# Tuning a minibinder for bacterial RNA pyrophosphohydrolase

The target is bacterial RNA pyrophosphohydrolase, an enzyme that removes phosphates from the 5′ end of RNA. Its binding site combines loops, strands and short helical stretches, with hydrophobic side chains set among charged ones.

Target sequence: MTEFSDLPYRPCVGIVLTDGEGRIFVGERIDTPGAWQMPQGGIDAGEEPQEAALRELGEEIGLGSEQVEVLARTADWLTYDLPDHLLGKVWNGKYKGQRQLWFLLRLTGPEEAIDIATDHPEFSRWKWTDRAGLLSDIVPFKRDIYEEIVREFSASLA

Starting binder, 87 residues: SDEEKAKEIIKLLEKFIKKLEEELKKLEVGSDDWLDVLRAAELLKEVLELFRSGSGRAYDYHLKKLKSWEGMTAKEISDDFLSMYMR

This is the structural model for those sequences.
């Protein structure tokens, strides 16, 4: 066995976009019909996490930083581990999982500014959901990390 | 046209699903490899049904992905799909 336990986590950010009325943005993954998730993406070299979150906001859902208010960030990195049998097989064998910082953003501009038809789209559809819908619709292997995200932001998502 | 793209997408999906299903016959039922290939085949069948029913979307994305699988083994297709799925 190679030393897969020594592989790093891929650093990523995620976005909890709320309308301020308890609703949460989710998009349906183009690659996995029926799978609804919040926007997420990798942090580029030399990029600060909040900078990455605002870049992903534009890249995935077409919003600029002037159309949101950054309310909060999760306290620490949250991790998502690959199943053992996939180590070395996926992601070019470079990572054992992801480590993620999540940003709570409130939409302050018009909902009509949301545009998932970006240059490299990640979503085929989008909708507002609530906490229960978010947790029921996320792929099972991400449910634990999503529960922690919701728990950390619970006062703002109530 | 979108109609022509959808027909090509359906054809490629049918080809790759069949390739994955033939691989399943070679794998030990219940093994990790079997479950991985099964998962890929099942999800591709859902995409296929969307296009067959006229509800398909993201034509250029699907064509690009499916064309990138030409010449790949079932294992390579499954691994590429899982890399995407697990993100």
């Amino acid at each position: 066995m190679t030393e897969f336990s020594d592989l790093p986590y891929r650093p990523c950010v995620g976005i909890v976009l709320t309308d301020g009325e308890g609703r949460i943005f989710v998009g349906e993954r183009i690659d996995t019909p029926g799978a609804w998730q919040m926007p997420q993406g990798g942090i580029d070299a030399g990029e600060e996490p909040q900078e990455a979150a605002l870049r992903e906001l534009g890249e995935e859902i077409g919003l600029g930083s002037e159309q949101v208010e950054v309310l909060a960030r999760t306290a620490d990195w949250l991790t998502y581990d690959l199943p053992d049998h996939l180590l070395g097989k996926v992601w070019n064998g470079k990572y054992k999982g992801q480590r993620q910082l999540w940003f709570l953003l409130r939409l302050t501009g018009p909902e009509e500014a949301i545009d998932i038809a970006t240059d490299h789209p990640e979503f085929s559809r989008w909708k507002w959901t609530d906490r229960a819908g978010l947790l029921s619709d996320i792929v099972p292997f991400k449910r634990d990390i999503y529960e922690e995200i919701v728990r950390e932001f619970s006062a703002s998502l109530a | 046209s979108d109609e022509e793209k959808a027909k090509e997408i359906i054809k490629l999906l049918e080809k790759f699903i069949k390739k994955l299903e033939e691989e399943l016959k070679k794998l030990e039922v219940g093994s990790d490899d079997w479950l991985d290939v099964l998962r890929a085949a099942e999800l591709l069948k859902e995409v296929l049904e969307l296009f067959r029913s006229g509800s398909g979307r993201a034509y250029d994305y699907h064509l690009k992905k499916l064309k990138s699988w030409e010449g790949m083994t079932a294992k390579e297709i499954s691994d590429d799909f899982l890399s995407m799925y697990m993100r």

All structures here are computed, and each mutation's effect is inferred from a modelled interface rather than measured. Each candidate is compared with the parent sequence, the best design up to that point.

## 1. H62Y

Is the H62Y candidate predicted to bind more strongly, more weakly or about the same?

More weakly. In helix 3, binder H62 only grazes target I30, whereas tyrosine rests against target P33. The added contact does not explain the decline.

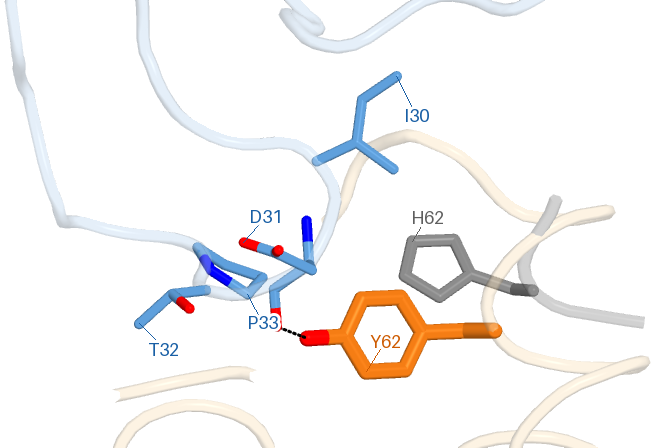
H62Y beside target I30, D31, T32 and P33, with the old side chain gray, the new one orange and target residues blue. Each close-up shows one of several predicted models, with close polar atoms joined by dashes; the text goes by what most predictions agree on, which may be fewer bonds.

## 2. D36Y

Is D36Y expected to bind at least as well as the parent sequence?

No, it falls far short. Binder D36, in helix 2, hydrogen-bonds to target H85. With tyrosine, the binder cannot be placed reliably, perhaps because the rigid ring fits poorly here.

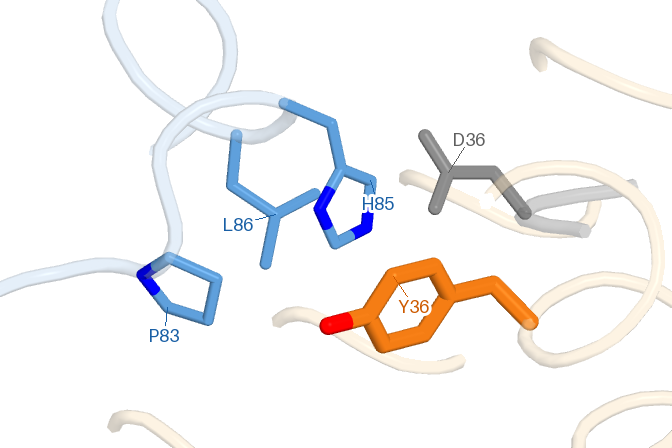
D36Y near target P83, H85 and L86.

## 3. V29P

Would predicted binding be better or worse after V29P?

Neither, it should be similar. Neither residue makes a lasting target contact from this binder loop, which seems to tolerate proline's restricted backbone. The parent sequence stays.

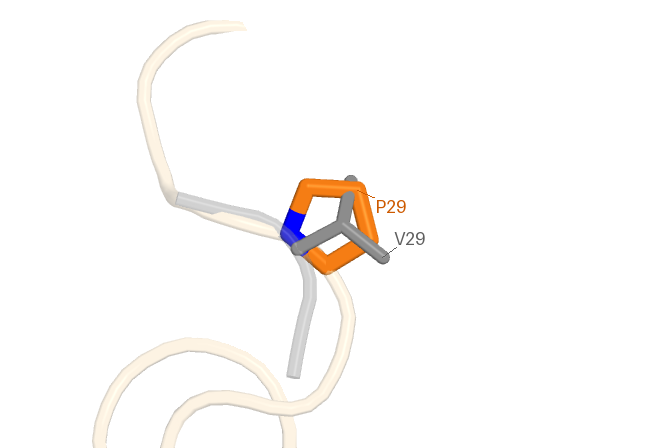
V29P, with no target residue near enough to draw.

## 4. Y85R

Does Y85R help or hurt modelled binding?

It hurts badly. Binder Y85, in helix 4, lies against target T32 and F141 and makes a backbone hydrogen bond to target R29. Arginine leaves no dependable binding arrangement, suggesting that a flexible, charged chain cannot replace the ring's packing.

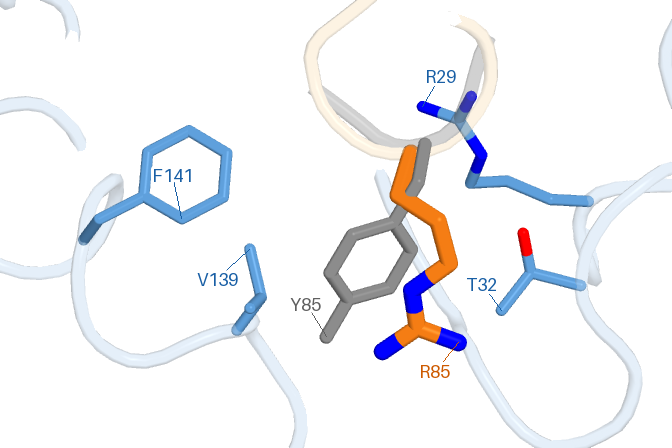
Y85R among target R29, T32, V139 and F141.

## 5. Y61T

Where does the prediction put Y61T: stronger, weaker or unchanged?

Weaker. Binder Y61, in helix 3, covers target I30 and D31, while the shorter threonine reaches only I30. Binder M86 also loses contact with target L86, so reduced packing is a likely cause.

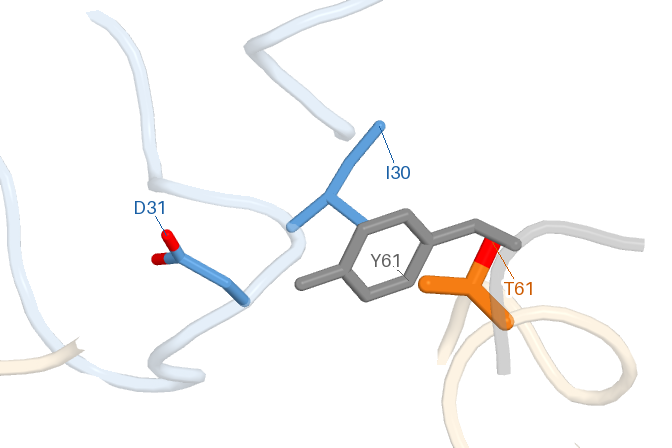
Y61T beside target I30 and D31.

## 6. M86V

Does M86V at least match the parent sequence in predicted binding?

No, it misses by a wide margin. Near the end of helix 4, binder M86 nestles among target Y80, L82, P83, L86, W91 and F141. The valine candidate has no convincing placement, probably because its short, branched side chain cannot fill this hydrophobic pocket.

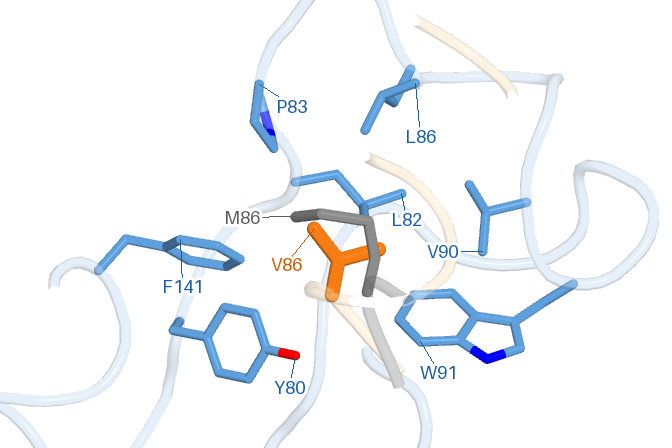
M86V amid target Y80, L82, P83, L86, W91 and F141.

## 7. A58I

Should we expect better or worse binding from A58I?

Worse, apparently. Binder A58 sits in a loop against target I30, but isoleucine holds no consistent contact. The salt bridge from binder D33 to target K89 also goes, as does the contact of binder R57 with target R125. The extra bulk may nudge the binder out of position.

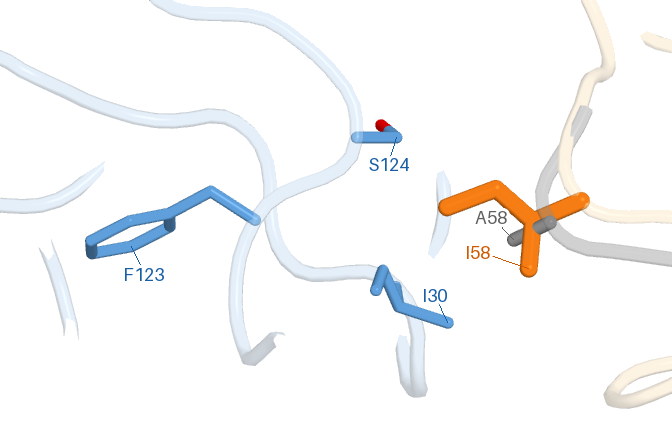
A58I near target I30, F123 and S124.

## 8. S83Y

Is S83Y predicted to help or hurt?

It hurts greatly. Binder S83, in helix 4, hydrogen-bonds to target W91 through both its backbone and its hydroxyl. Tyrosine yields no reliable complex, possibly because it crowds this close approach to the target's backbone.

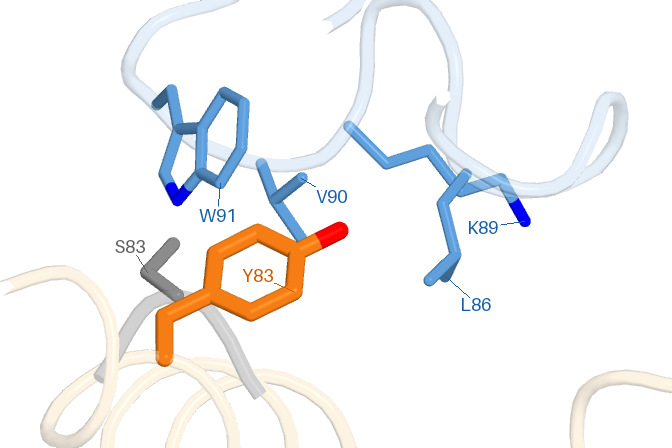
S83Y laid onto the parent sequence's pose, near target L86, K89, V90 and W91.

## 9. V47M

Does V47M count as a predicted gain, a loss or no change?

No change. Valine and methionine both lean on target P33 from helix 2. Binder M86 loses contact with target L86 at no evident cost. The mutation is not kept.

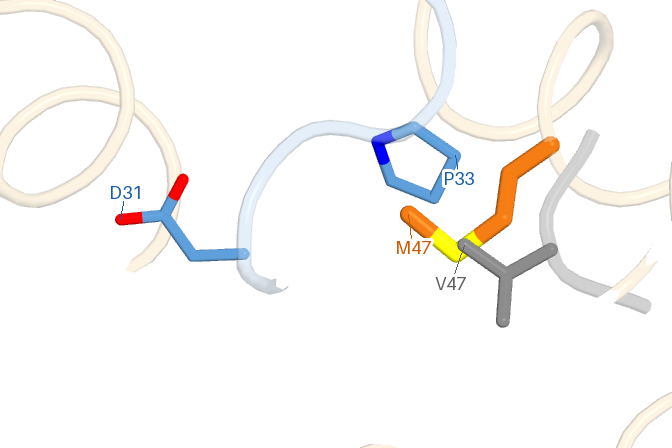
V47M beside target D31 and P33.

## 10. A58D and S83F

If the parent sequence sets the bar for predicted binding, do A58D and S83F together clear it?

No, they fall far below it. Binder A58 touches target I30 and binder S83 hydrogen-bonds to target W91, but the candidate has no trustworthy bound structure. Charge beside a hydrophobic residue or bulk at position 83 could be responsible, and the pair does not separate them.

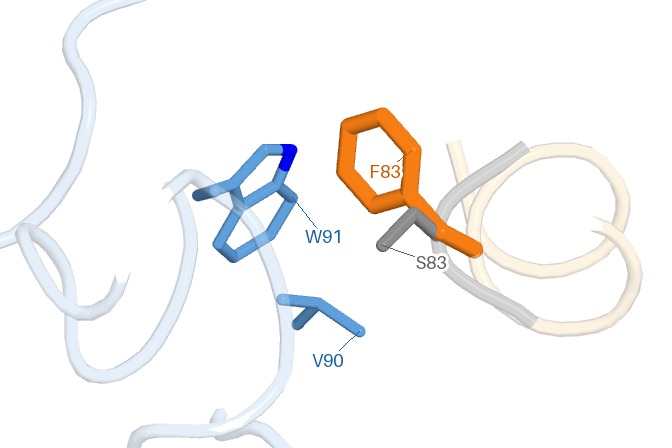
S83F beside target V90 and W91.

## 11. S83W and R87E

Would modelled binding improve or worsen with S83W and R87E?

It would worsen. Binder W83 lies against target V90, W91 and N92, keeping the backbone hydrogen bond to W91 but lacking serine's hydroxyl bond. At the binder's C-terminus, E87 retains arginine's backbone bond to target K142, adds another to target Q40 and forms a salt bridge with target R10. More contacts need not mean a better fit, though neither mutation can be blamed alone.

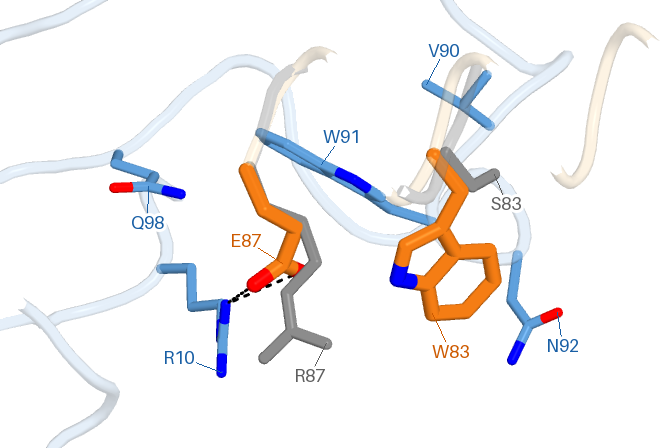
S83W and R87E with target R10, V90, W91, N92 and Q98.

## 12. S83L

Does S83L help or hurt the expected affinity?

It hurts severely. Leucine removes the hydroxyl that links binder S83 to the backbone of target W91, and no credible placement emerges. The difficulty here apparently extends beyond aromatic rings.

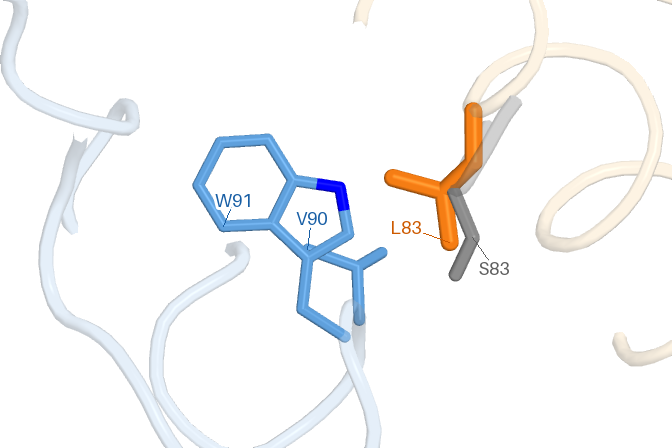
S83L laid onto the parent sequence's pose, beside target V90 and W91.

## 13. M86Y

Is M86Y computed to bind more strongly, more weakly or no differently?

More strongly, and it becomes the parent sequence. Binder Y86 keeps the backbone hydrogen bond to target Y80 and the packing with target L82, P83, L86 and F141, though not with Y80 or W91. Its ring may fill the pocket in a way valine could not.

Elsewhere, binder L35 gains contact with target H85, binder R57 stops packing against target R125, and binder S83 loses its hydroxyl bond to target W91.

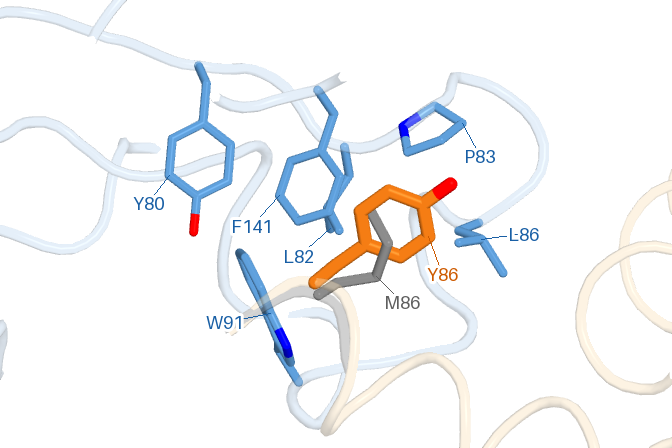
M86Y among target Y80, L82, P83, L86, W91 and F141.

## 14. D79I

Can D79I match the predicted binding of the parent sequence, which now carries M86Y?

Yes, it surpasses it and is carried forward. Binder D79, in helix 4, touches target K89 and forms a salt bridge with it. Isoleucine keeps only the packing, and binder D36 loses contact with target L86. A nonpolar side chain here may suit the hydrocarbon stem of that lysine.

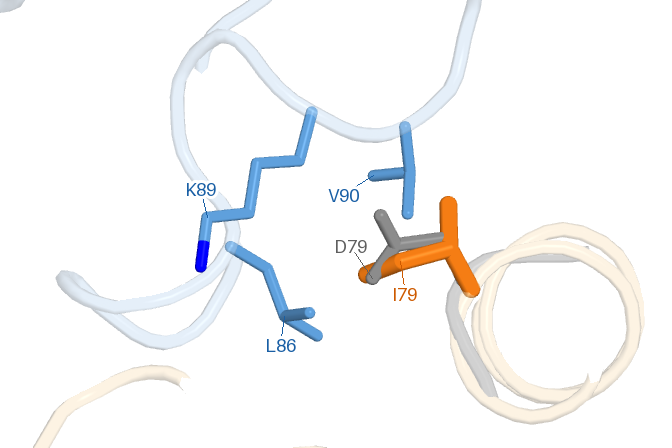
D79I near target L86, K89 and V90.

## 15. R57K

Is binding expected to be better or worse after R57K?

Neither, so the parent sequence stays. Binder loop residue R57 rests on target S124, close to the like charge of target R125. Lysine keeps the charge but only brushes target E28, S124 and R125, suggesting that this packing contributes little.

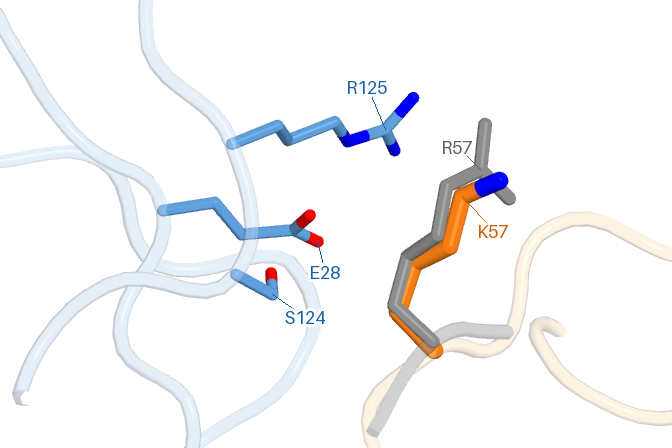
R57K near target E28, S124 and R125.

## 16. D36M and R39E

Do D36M and R39E together help or hurt predicted binding?

They help, and both helix 2 mutations join the parent sequence. Binder D36 has a hydrogen bond to target H85 and a salt bridge with target K89, whereas methionine settles against target L86 and K89. Binder R39 has no regular partner, but glutamate takes over the bond to H85. Binder S83 also regains its hydroxyl bond to target W91. The pair seems to add packing while preserving a polar link, although neither mutation is tested alone.

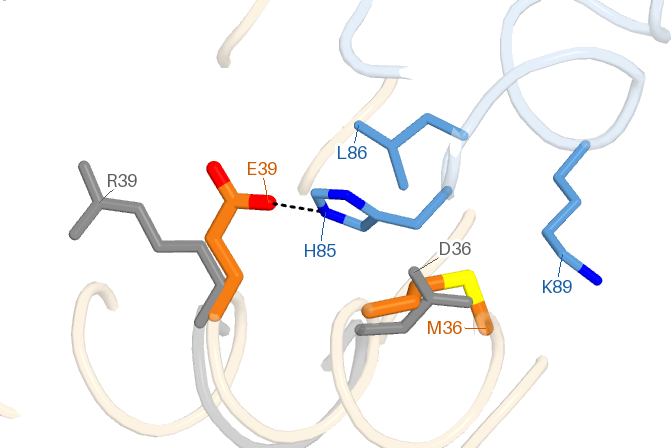
D36M and R39E beside target H85, L86 and K89.

## 17. R57E and S83L

With R57E and S83L, is predicted binding stronger, weaker or unchanged?

Weaker, so neither is kept. Binder E57 turns a like-charge pairing with target R125 into a salt bridge. Binder L83 touches target V90 and keeps the backbone bond to target W91 but lacks the hydroxyl bond, and binder I79 loses contact with target K89. Given its earlier result alone, S83L is the likelier liability.

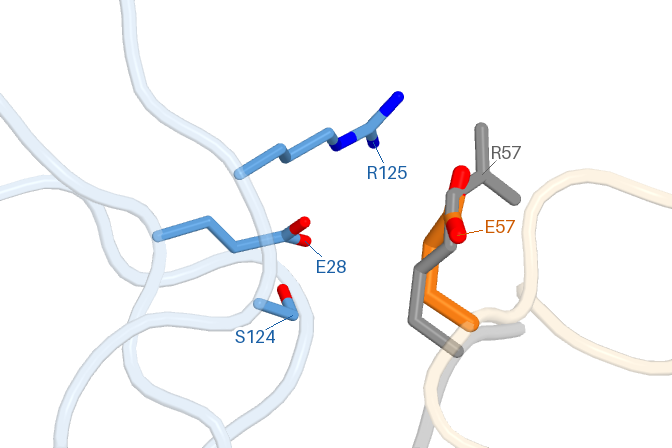
R57E near target E28, S124 and R125.

## What does this target want from a binder?

The best design is candidate 16, which carries D36M, R39E, D79I and M86Y. Its interface is confidently modelled, and its predicted binding is far better than the starting binder's.

Final sequence: SDEEKAKEIIKLLEKFIKKLEEELKKLEVGSDDWLMVLEAAELLKEVLELFRSGSGRAYDYHLKKLKSWEGMTAKEISIDFLSMYYR

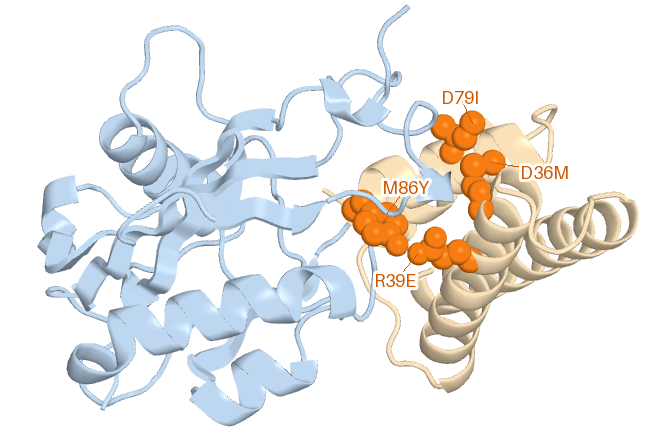
The final complex, with the target pale blue, the binder pale orange and side chains that differ from the start as orange spheres.

The predictions favor an interface built around the end of binder helix 4. Position 86 suits a large, mostly nonpolar side chain, with tyrosine ahead of methionine. Position 85 favors tyrosine against target T32 and F141. Position 83 favors serine, perhaps chiefly for its size, since M86Y improves the prediction even as the hydroxyl bond disappears.

Around this core, they favor nonpolar binder I79 against target K89, and binder M36 with E39 beside target H85, L86 and K89. Near target I30, they prefer the binder's small A58, aromatic Y61 and H62. Binder positions 29, 47 and 57 tolerate the single mutations tried.

The binder changes they disfavor are bulk at 58 or 83, valine at 86, arginine at 85, threonine at 61, and tyrosine at 36 or 62.